The target is a GAF domain-containing protein from the rotifer Rotaria, possibly just one domain of it. Its binding site is a patch of helices and loops where aromatic side chains lie among charged ones. The binder is a nanobody, numbered sequentially along its chain. All structures and binding effects here are computed rather than measured.

Target sequence: MELSNQSFIKTIFDSHDTTLEQILNRVVQRVGEILNVDRCFIGVRDPLKERCLVAFVWGRPNFKSNEFSQANWVEEESFVDDDPLYKVALACQSSIYIEDVETTSPEILNRDFESRFCGHRAFIHGHIVQDGVLWGTLEPCVFDHPRQWTEDEHIFIETLLPLLANYVKEYVTKLQIGES

Starting nanobody: QVQLQESGGGLVQAGGSLRLSCAASGHTSSIKTMGWFRQAPGKEREFVGAIRRKDGRTSYADSVKDRFTISRDNAKNTVYLEMNNLKPEDTAVYYCAAGKYGLIVGLTERHFDYWGQGTQVTVSS

The predicted pose of the binder on its target:
Amino acid sequence: MELSNQSFIKTIFDSHDTTLEQILNRVVQRVGEILNVDRCFIGVRDPLKERCLVAFVWGRPNFKSNEFSQANWVEEESFVDDDPLYKVALACQSSIYIEDVETTSPEILNRDFESRFCGHRAFIHGHIVQDGVLWGTLEPCVFDHPRQWTEDEHIFIETLLPLLANYVKEYVTKLQIGES
Amino acid sequence: QVQLQESGGGLVQAGGSLRLSCAASGHTSSIKTMGWFRQAPGKEREFVGAIRRKDGRTSYADSVKDRFTISRDNAKNTVYLEMNNLKPEDTAVYYCAAGKYGLIVGLTERHFDYWGQGTQVTVSS
């Protein structure tokens, strides 16, 4: 099946599952399976309060996924000065494809920060942007080895991210309403 | 270099309270987070809680949530652990830790750069 086919990509969202949470959990699972990675997550962003939350996580069978058993909102000012990738995301610039954390320029990522807080060896920092606002990130992750991201995988992610934006924005908006 | 010195440990009866202190000295301007770990005999060191120095936000392990409170006094470069309603399972050596990053979610030992020598807390039944 061709990864870049927009009709195929839309089938990731087709479901009799009715809640935003069920849909977004299915997205991280399907992306993780399609890319054959160890972990995939969606971080959502509340742009009004400038905070983010790792809200949806999938790990391959037998991967240690319990470190995300309790998610809490994190104020962006607590880490943004230490995380050049997140600065790029906040600027709504292009997504970043990291083939090897250990050989990537320190201008692109802070290796010490990535090692301590993420632990992945290769990943995609996918930017979920709508109308000049960052609403979240999609991050498929590989842990024990470098990973090349193929042209088809680039096209798949770049096609998926705009489709994902409406769901993520709706989810964050729902959370904001629940707090008022 | 940063040095951390804990104080305030001791013996306390179950249901009682105890307050630990940790004073930081040296190049403390690089420290963004301070926290507490504990290690009971025969067990691995576990996270208790942490506080961000800039704004005083805290994070706690589930096992101590609602019983323990972390506070700080930035003028003294000191953090405190107020332990209430103590239980025998709280018996451990308590370690102060300090780190250079301000993120306080999902913390483990690897997130901290400096460690104290520890202070014993013993909770008797």
């Amino acid at each position: 099946m061709e990864l870049s086919n927009q009709s195929f990509i839309k089938t990731i969202f087709d479901s009799h599952d009715t809640t935003l949470e069920q849909i977004l959990n299915r997205v991280v699972q399907r992306v993780g399976e399609i890319l054959n990675v160890d972990r995939c997550f969606i971080g959502v962003r509340d742009p009004l309060k400038e905070r983010c939350l790792v809200a949806f996580v999938w790990g391959r069978p037998n991967f240690k996924s319990n470190e995300f058993s309790q998610a809490n909102w994190v104020e962006e000012e607590s880490f943004v000065d230490d995380d050049p990738l997140y600065k790029v995301a906040l600027a709504c610039q292009s997504s970043i494809y990291i083939e090897d954390v250990e050989t990537t320029s320190p201008e692109i990522l802070n290796r010490d920060f990535e090692s301590r807080f993420c632990g992945h060896r290769a990943f995609i920092h996918g930017h979920i942007v709508q109308d000049g606002v960052l609403w979240g990130t999609l991050e498929p992750c590989v842990f024990d080895h470098p990973r090349q991201w193929t042209e088809d995988e680039h096209i798949f992610i770049e096609t998926l991210l705009p489709l994902l934006a409406n769901y993520v924005k709706e989810y964050v908006t729902k959370l904001q309403i629940g707090e008022s | 270099q940063v040095q951390l010195q804990e104080s305030g440990g001791g013996l306390v009866q179950a249901g009682g309270s105890l307050r630990l202190s940790c004073a930081a000295s040296g190049h403390t301007s690089s420290i963004k987070t301070m926290g507490w770990f504990r290690q009971a005999p025969g067990k691995e060191r576990e996270f208790v809680g942490a506080i961000r120095r800039k704004d005083g936000r805290t994070s706690y392990a589930d096992s101590v949530k609602d019983r323990f409170t972390i506070s700080r006094d930035n003028a003294k470069n000191t953090v405190y652990l107020e332990m209430n309603n103590l239980k025998p399972e709280d018996t451990a050596v308590y370690y102060c830790a300090a780190g250079k990053y301000g993120l306080i979610v999902g913390l483990t030992e690897r997130h901290f750069d400096y460690w104290g020598q520890g202070t014993q807390v013993t909770v008797s039944s």

At the outset, the binder's CDR3 loop makes most of the contacts. Its Y101 lies against target D82, D112, F113, R116 and F117, while its K100 and D113 form salt bridges with target D112 and R116, respectively. Each design is compared with the parent, the best sequence so far.

Following a swap of H to S at position 111, the target is predicted to be bound worse than by the parent. In CDR3, H111 packs against target R116 and F117 and hydrogen-bonds to the R116 backbone. Serine keeps only the F117 contact, so it is probably too small to fill this space.

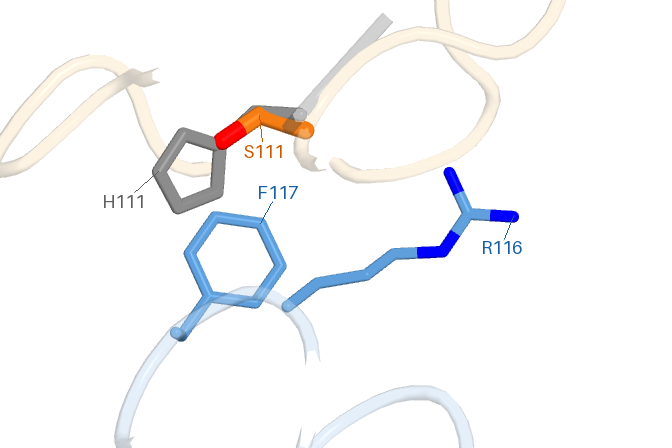
H to S at position 111 beside target R116 and F117, with the old side chain gray, the new one orange and target residues blue. Each close-up shows one of several predicted models, with close polar atoms joined by dashes; the description keeps to bonds found in a majority of the models.

With F to Y at position 112, the binder is expected to hold the target less tightly. Either ring only grazes target R116, but binder Y101 loses its packing against target D112. The added hydroxyl may disturb the loop, despite a new contact between binder T108 and target E67.

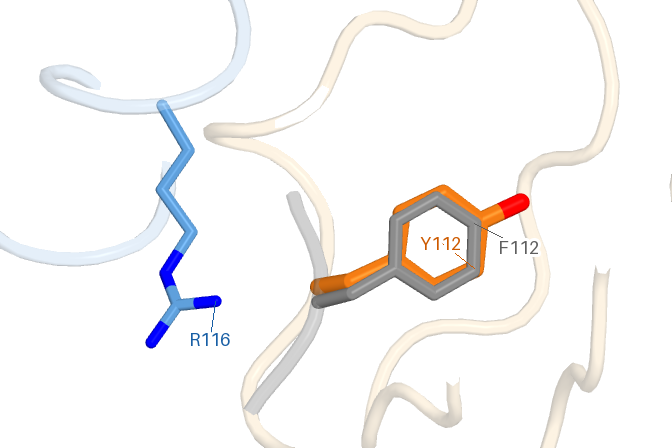
F to Y at position 112, near target R116.

The design combining R to Y at position 57 and L to N at position 103 falls far below the parent in predicted binding. In CDR2, tyrosine gives up the salt bridge to target E75. In CDR3, asparagine keeps leucine's contact with target F117 but loses V74. A polar amide plausibly suits this greasy patch poorly, though the two swaps cannot be separated here.

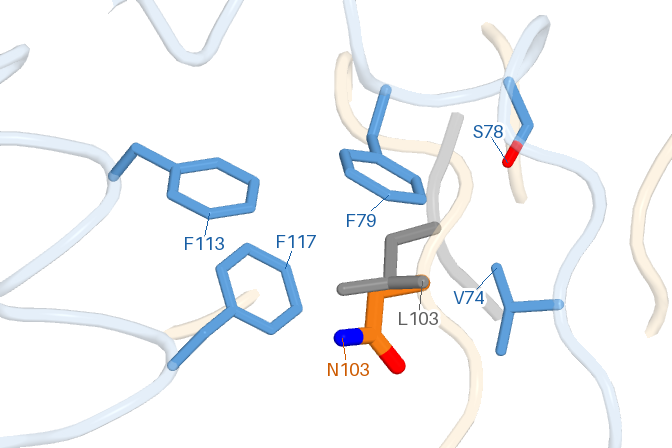
L to N at position 103, among target V74, F79, F113 and F117.

After Y to L at position 101, G to R at 102 and V to I at 105, modelled binding is much worse, and no reliable bound arrangement emerges. Leucine lacks tyrosine's broad ring and its hydrogen bond to target D112, while arginine adds bulk near target S78. Either could contribute, as could enlarging the valine that rests on target V74.

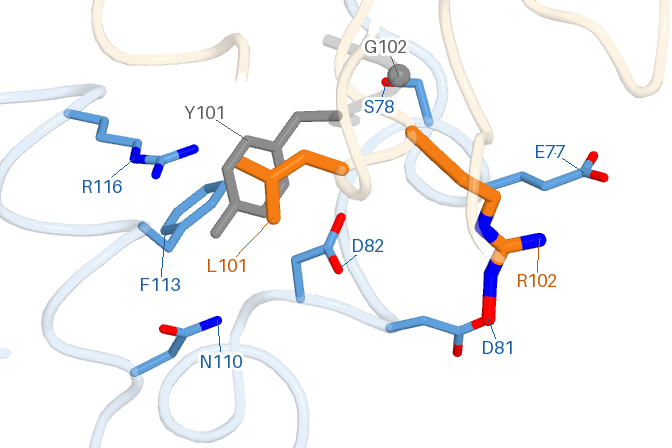
Y to L at position 101 and G to R at 102, near target S78, D82, F113 and R116.

Following F to V at position 112, the binder is predicted to bind less tightly. Valine also just brushes target R116, yet binder Y101 stops packing against that arginine. Both replacements of binder F112 cost Y101 a contact, suggesting that phenylalanine supports the loop's shape.

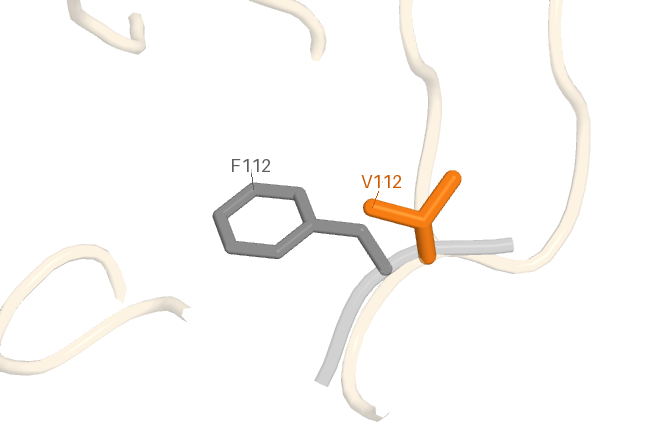
F to V at position 112, with no target residue near enough to be drawn.

The design with R to S at position 57 and L to S at 107 roughly parallels the parent in computed binding and is not kept. It loses the salt bridge to target E75 and a glancing contact with target F117. Both appear dispensable, which points toward position 103 in the earlier paired design, although tyrosine at 57 may carry its own cost.

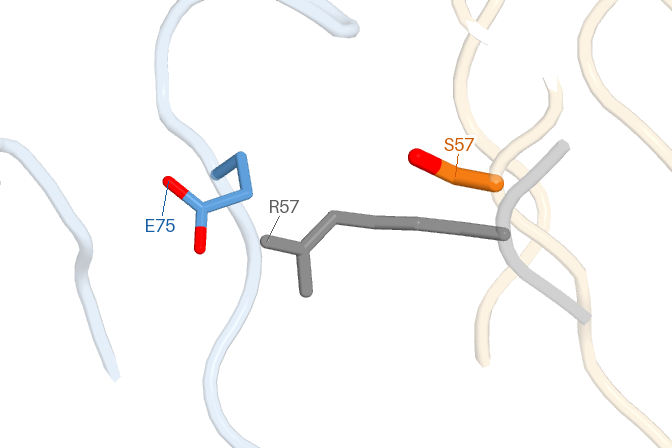
R to S at position 57, beside target E75.

With V to F at position 105, T to S at 108 and R to K at 110, the target is expected to be bound better, and this design becomes the parent. Phenylalanine meets target N72 where valine met V74, and position 108 still makes no lasting contact. Lysine packs against target R116 but drops arginine's hydrogen bond to its backbone. The larger ring may offer more surface to bury, but no single swap can be credited.

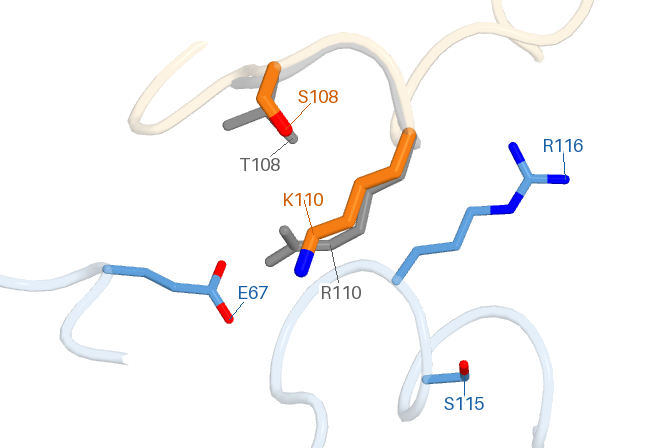
R to K at position 110 and T to S at 108, near target E67, S115 and R116.

Following H to E at position 111 and D to Y at 113, the binder is predicted to bind far less tightly, and its placement becomes uncertain. Both original residues engage target R116. Tyrosine cannot reproduce aspartate's salt bridge, and glutamate brings a charge to where histidine lay against target F117.

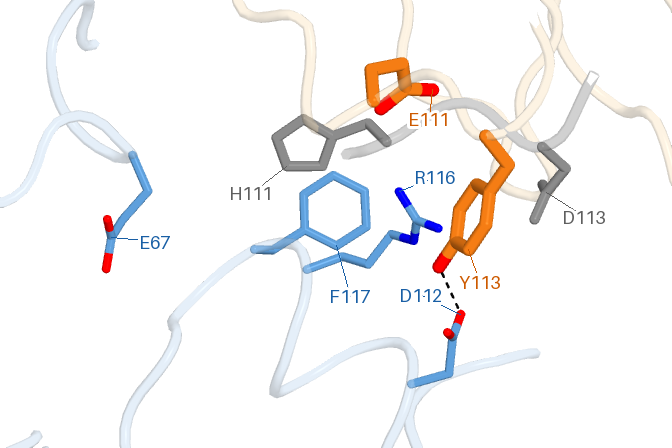
H to E at position 111 and D to Y at 113, near target R116 and F117.

The design with Y to E at position 101, K to M at 110 and F to Y at 112 greatly underperforms the parent in modelled binding, with no dependable bound structure. Glutamate replaces a well-packed ring with negative charge near target D82 and D112, making repulsion plausible. Methionine also alters a side chain that contacts target R116, and tyrosine at 112 has already been unfavorable alone.

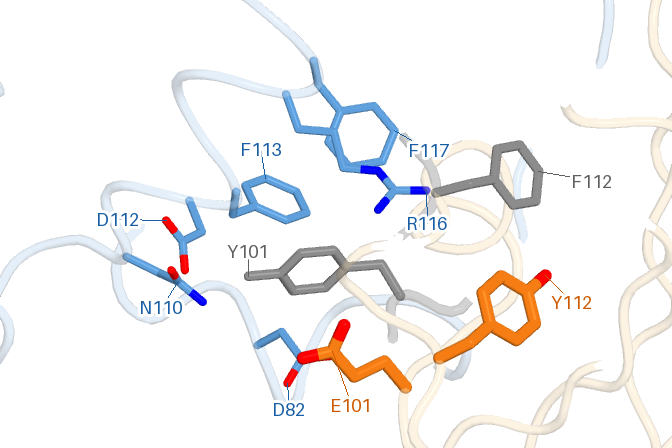
Y to E at position 101 and F to Y at 112, near target D82, D112, R116 and F117.

After L to K at position 103, the target is predicted to be bound worse. In this parent, leucine sits against target F79, F113 and F117. Lysine keeps these contacts and adds target V74, while binder Y101 loses its packing against target D112. Burying a charge among nonpolar residues probably costs more than the extra contact returns.

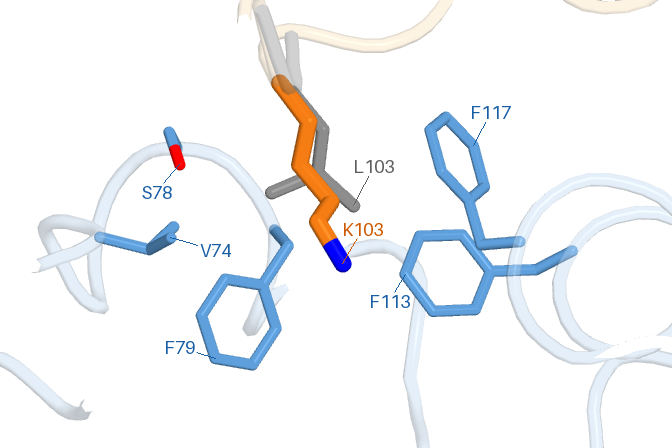
L to K at position 103, among target V74, F79, F113 and F117.

With K to E at position 110 and H to M at 111, the binder is expected to hold the target much less tightly. Residue 110 trades packing against target R116 for a hydrogen bond through its own backbone, and forms no salt bridge. Methionine retains packing against R116 but loses the hydrogen bond and target F117. Binder Y101 also loses packing against target D112 and F117, suggesting a wider disturbance.

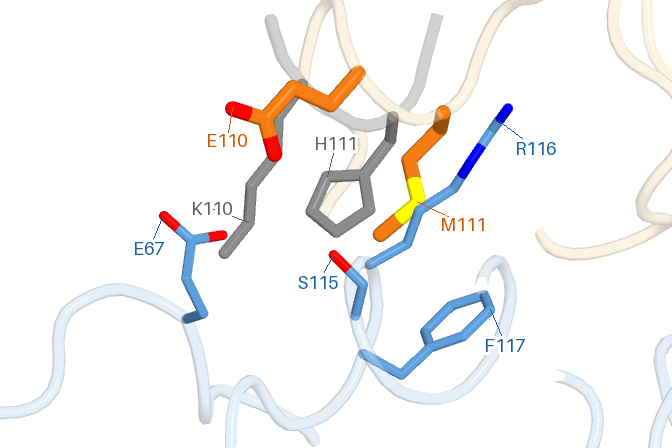
K to E at position 110 and H to M at 111, near target S115, R116 and F117.

The design combining R to D at position 52, L to I at 103 and L to I at 107 falls far short of the parent in computed binding. Aspartate loses the salt bridge to target E75 and most of the contact with target S78, and residue 107 no longer grazes target F117. Isoleucine at 103 leaves the target's aromatic cluster, which binder I104 partly takes over. The loop seems to rearrange, perhaps because isoleucine branches closer to the backbone.

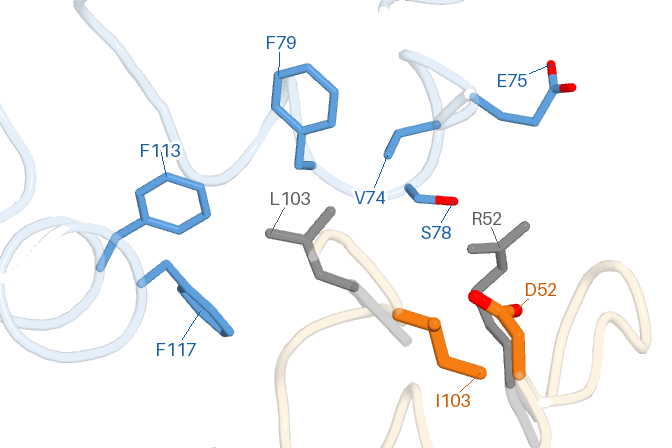
R to D at position 52 and L to I at 103, near target E75, S78, F79 and F117.

Following G to S at position 106, the target is predicted to be bound about as well, and the parent stays. Glycine makes no sustained contact, and serine only skims target F68 and S69. There seems to be room for a side chain here.

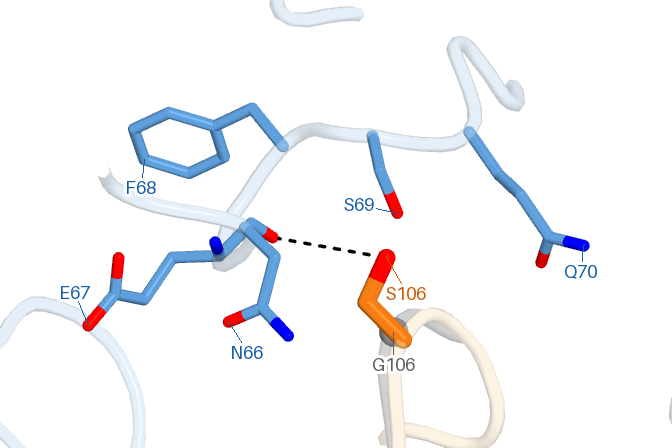
G to S at position 106, beside target F68, S69 and Q70.

With R to S at position 57 and G to N at 106, the binder is expected to bind more tightly, and both swaps carry forward. Asparagine lightly touches target Q70. Binder residues 52 and 57 both lose their salt bridges to target E75, while binder D55 no longer lies close to the like-charged target E77. Relief of that repulsion may help, but the contacts do not fully explain the gain.

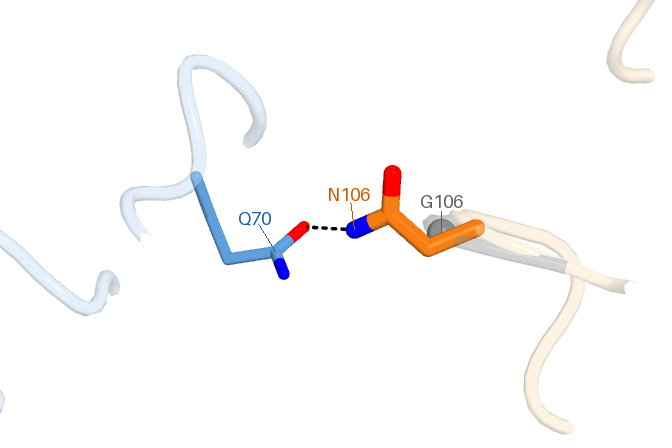
G to N at position 106, beside target Q70.

The design with K to R at position 32 and K to L at 110 greatly underperforms the parent in predicted binding. Residue 32, in CDR1, keeps its salt bridge to target D82. Leucine keeps the backbone hydrogen bond that lysine makes to target R116 but loses the packing, perhaps for lack of reach. That small change hardly accounts for so large a drop.

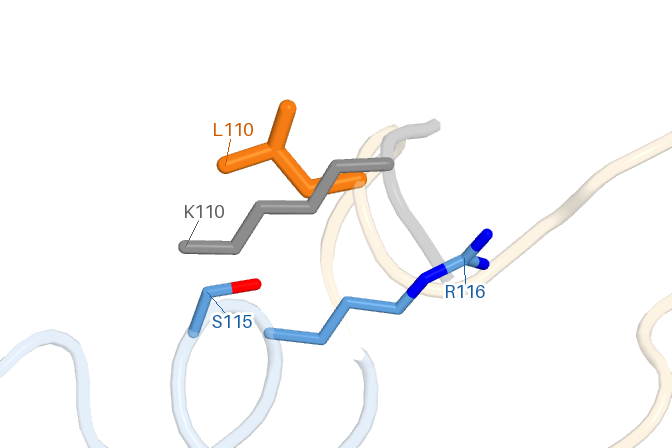
K to L at position 110, beside target S115 and R116.

Following H to T at position 111, the target is predicted to be bound better, and this design becomes the parent. Threonine gives up histidine's hydrogen bond but packs against both target R116 and F117, which serine failed to do in an earlier parent. Its extra methyl group may make the difference. Elsewhere, binder L103 gains target V74, and binder F105 moves from target N72 to V54 and F68.

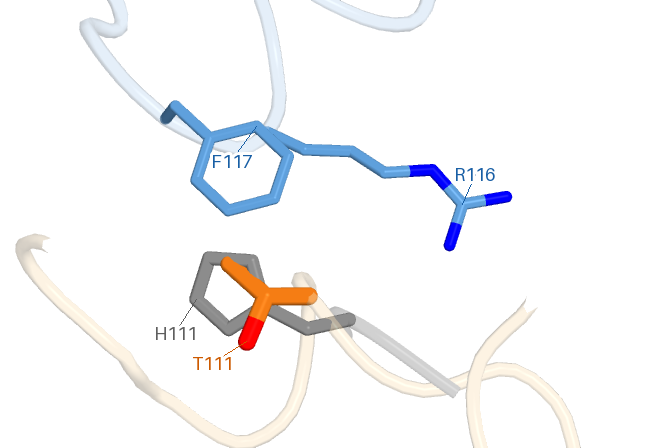
H to T at position 111, beside target R116 and F117.

This last design is the best overall, with a confidently modelled interface and far better predicted binding than the starting nanobody. It carries the new residues S57, F105, N106, S108, K110 and T111.

Final nanobody: QVQLQESGGGLVQAGGSLRLSCAASGHTSSIKTMGWFRQAPGKEREFVGAIRRKDGSTSYADSVKDRFTISRDNAKNTVYLEMNNLKPEDTAVYYCAAGKYGLIFNLSEKTFDYWGQGTQVTVSS

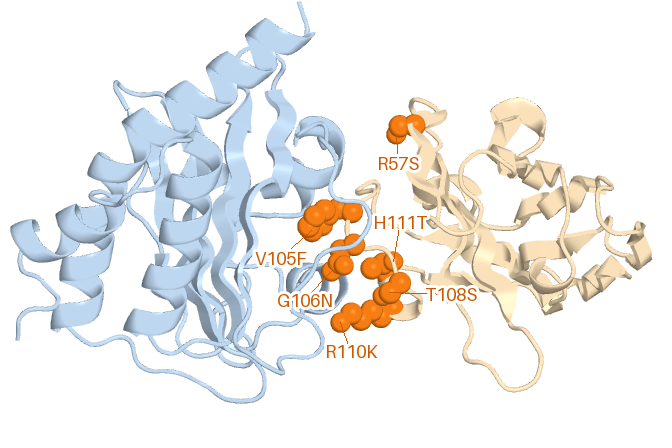
The final complex, with the target pale blue, the binder pale orange and side chains that differ from the start shown as orange spheres.

For this target, the predictions favor a CDR3 that covers the aromatic patch and grips R116. Binder Y101 supplies a ring for target F113, R116 and F117 and hydrogen bonds to target N110 and D112, while binder L103 fits against target V74, F79, F113 and F117. Position 111 favors a compact side chain that reaches both target R116 and F117, position 110 accommodates a long basic one, and position 112 prefers phenylalanine.

In the final model, binder F105 covers target V54 and F68, and binder N106 hydrogen-bonds to target Q70 and F117, though neither swap is tested alone. Binder K54, K100 and D113 pair with target E77, D112 and R116, respectively, whereas the salt bridges to target E75 appear expendable. The predictions argue against polar or charged residues at binder position 103, serine at 111, and combinations that remove Y101 or weaken the hold on target R116.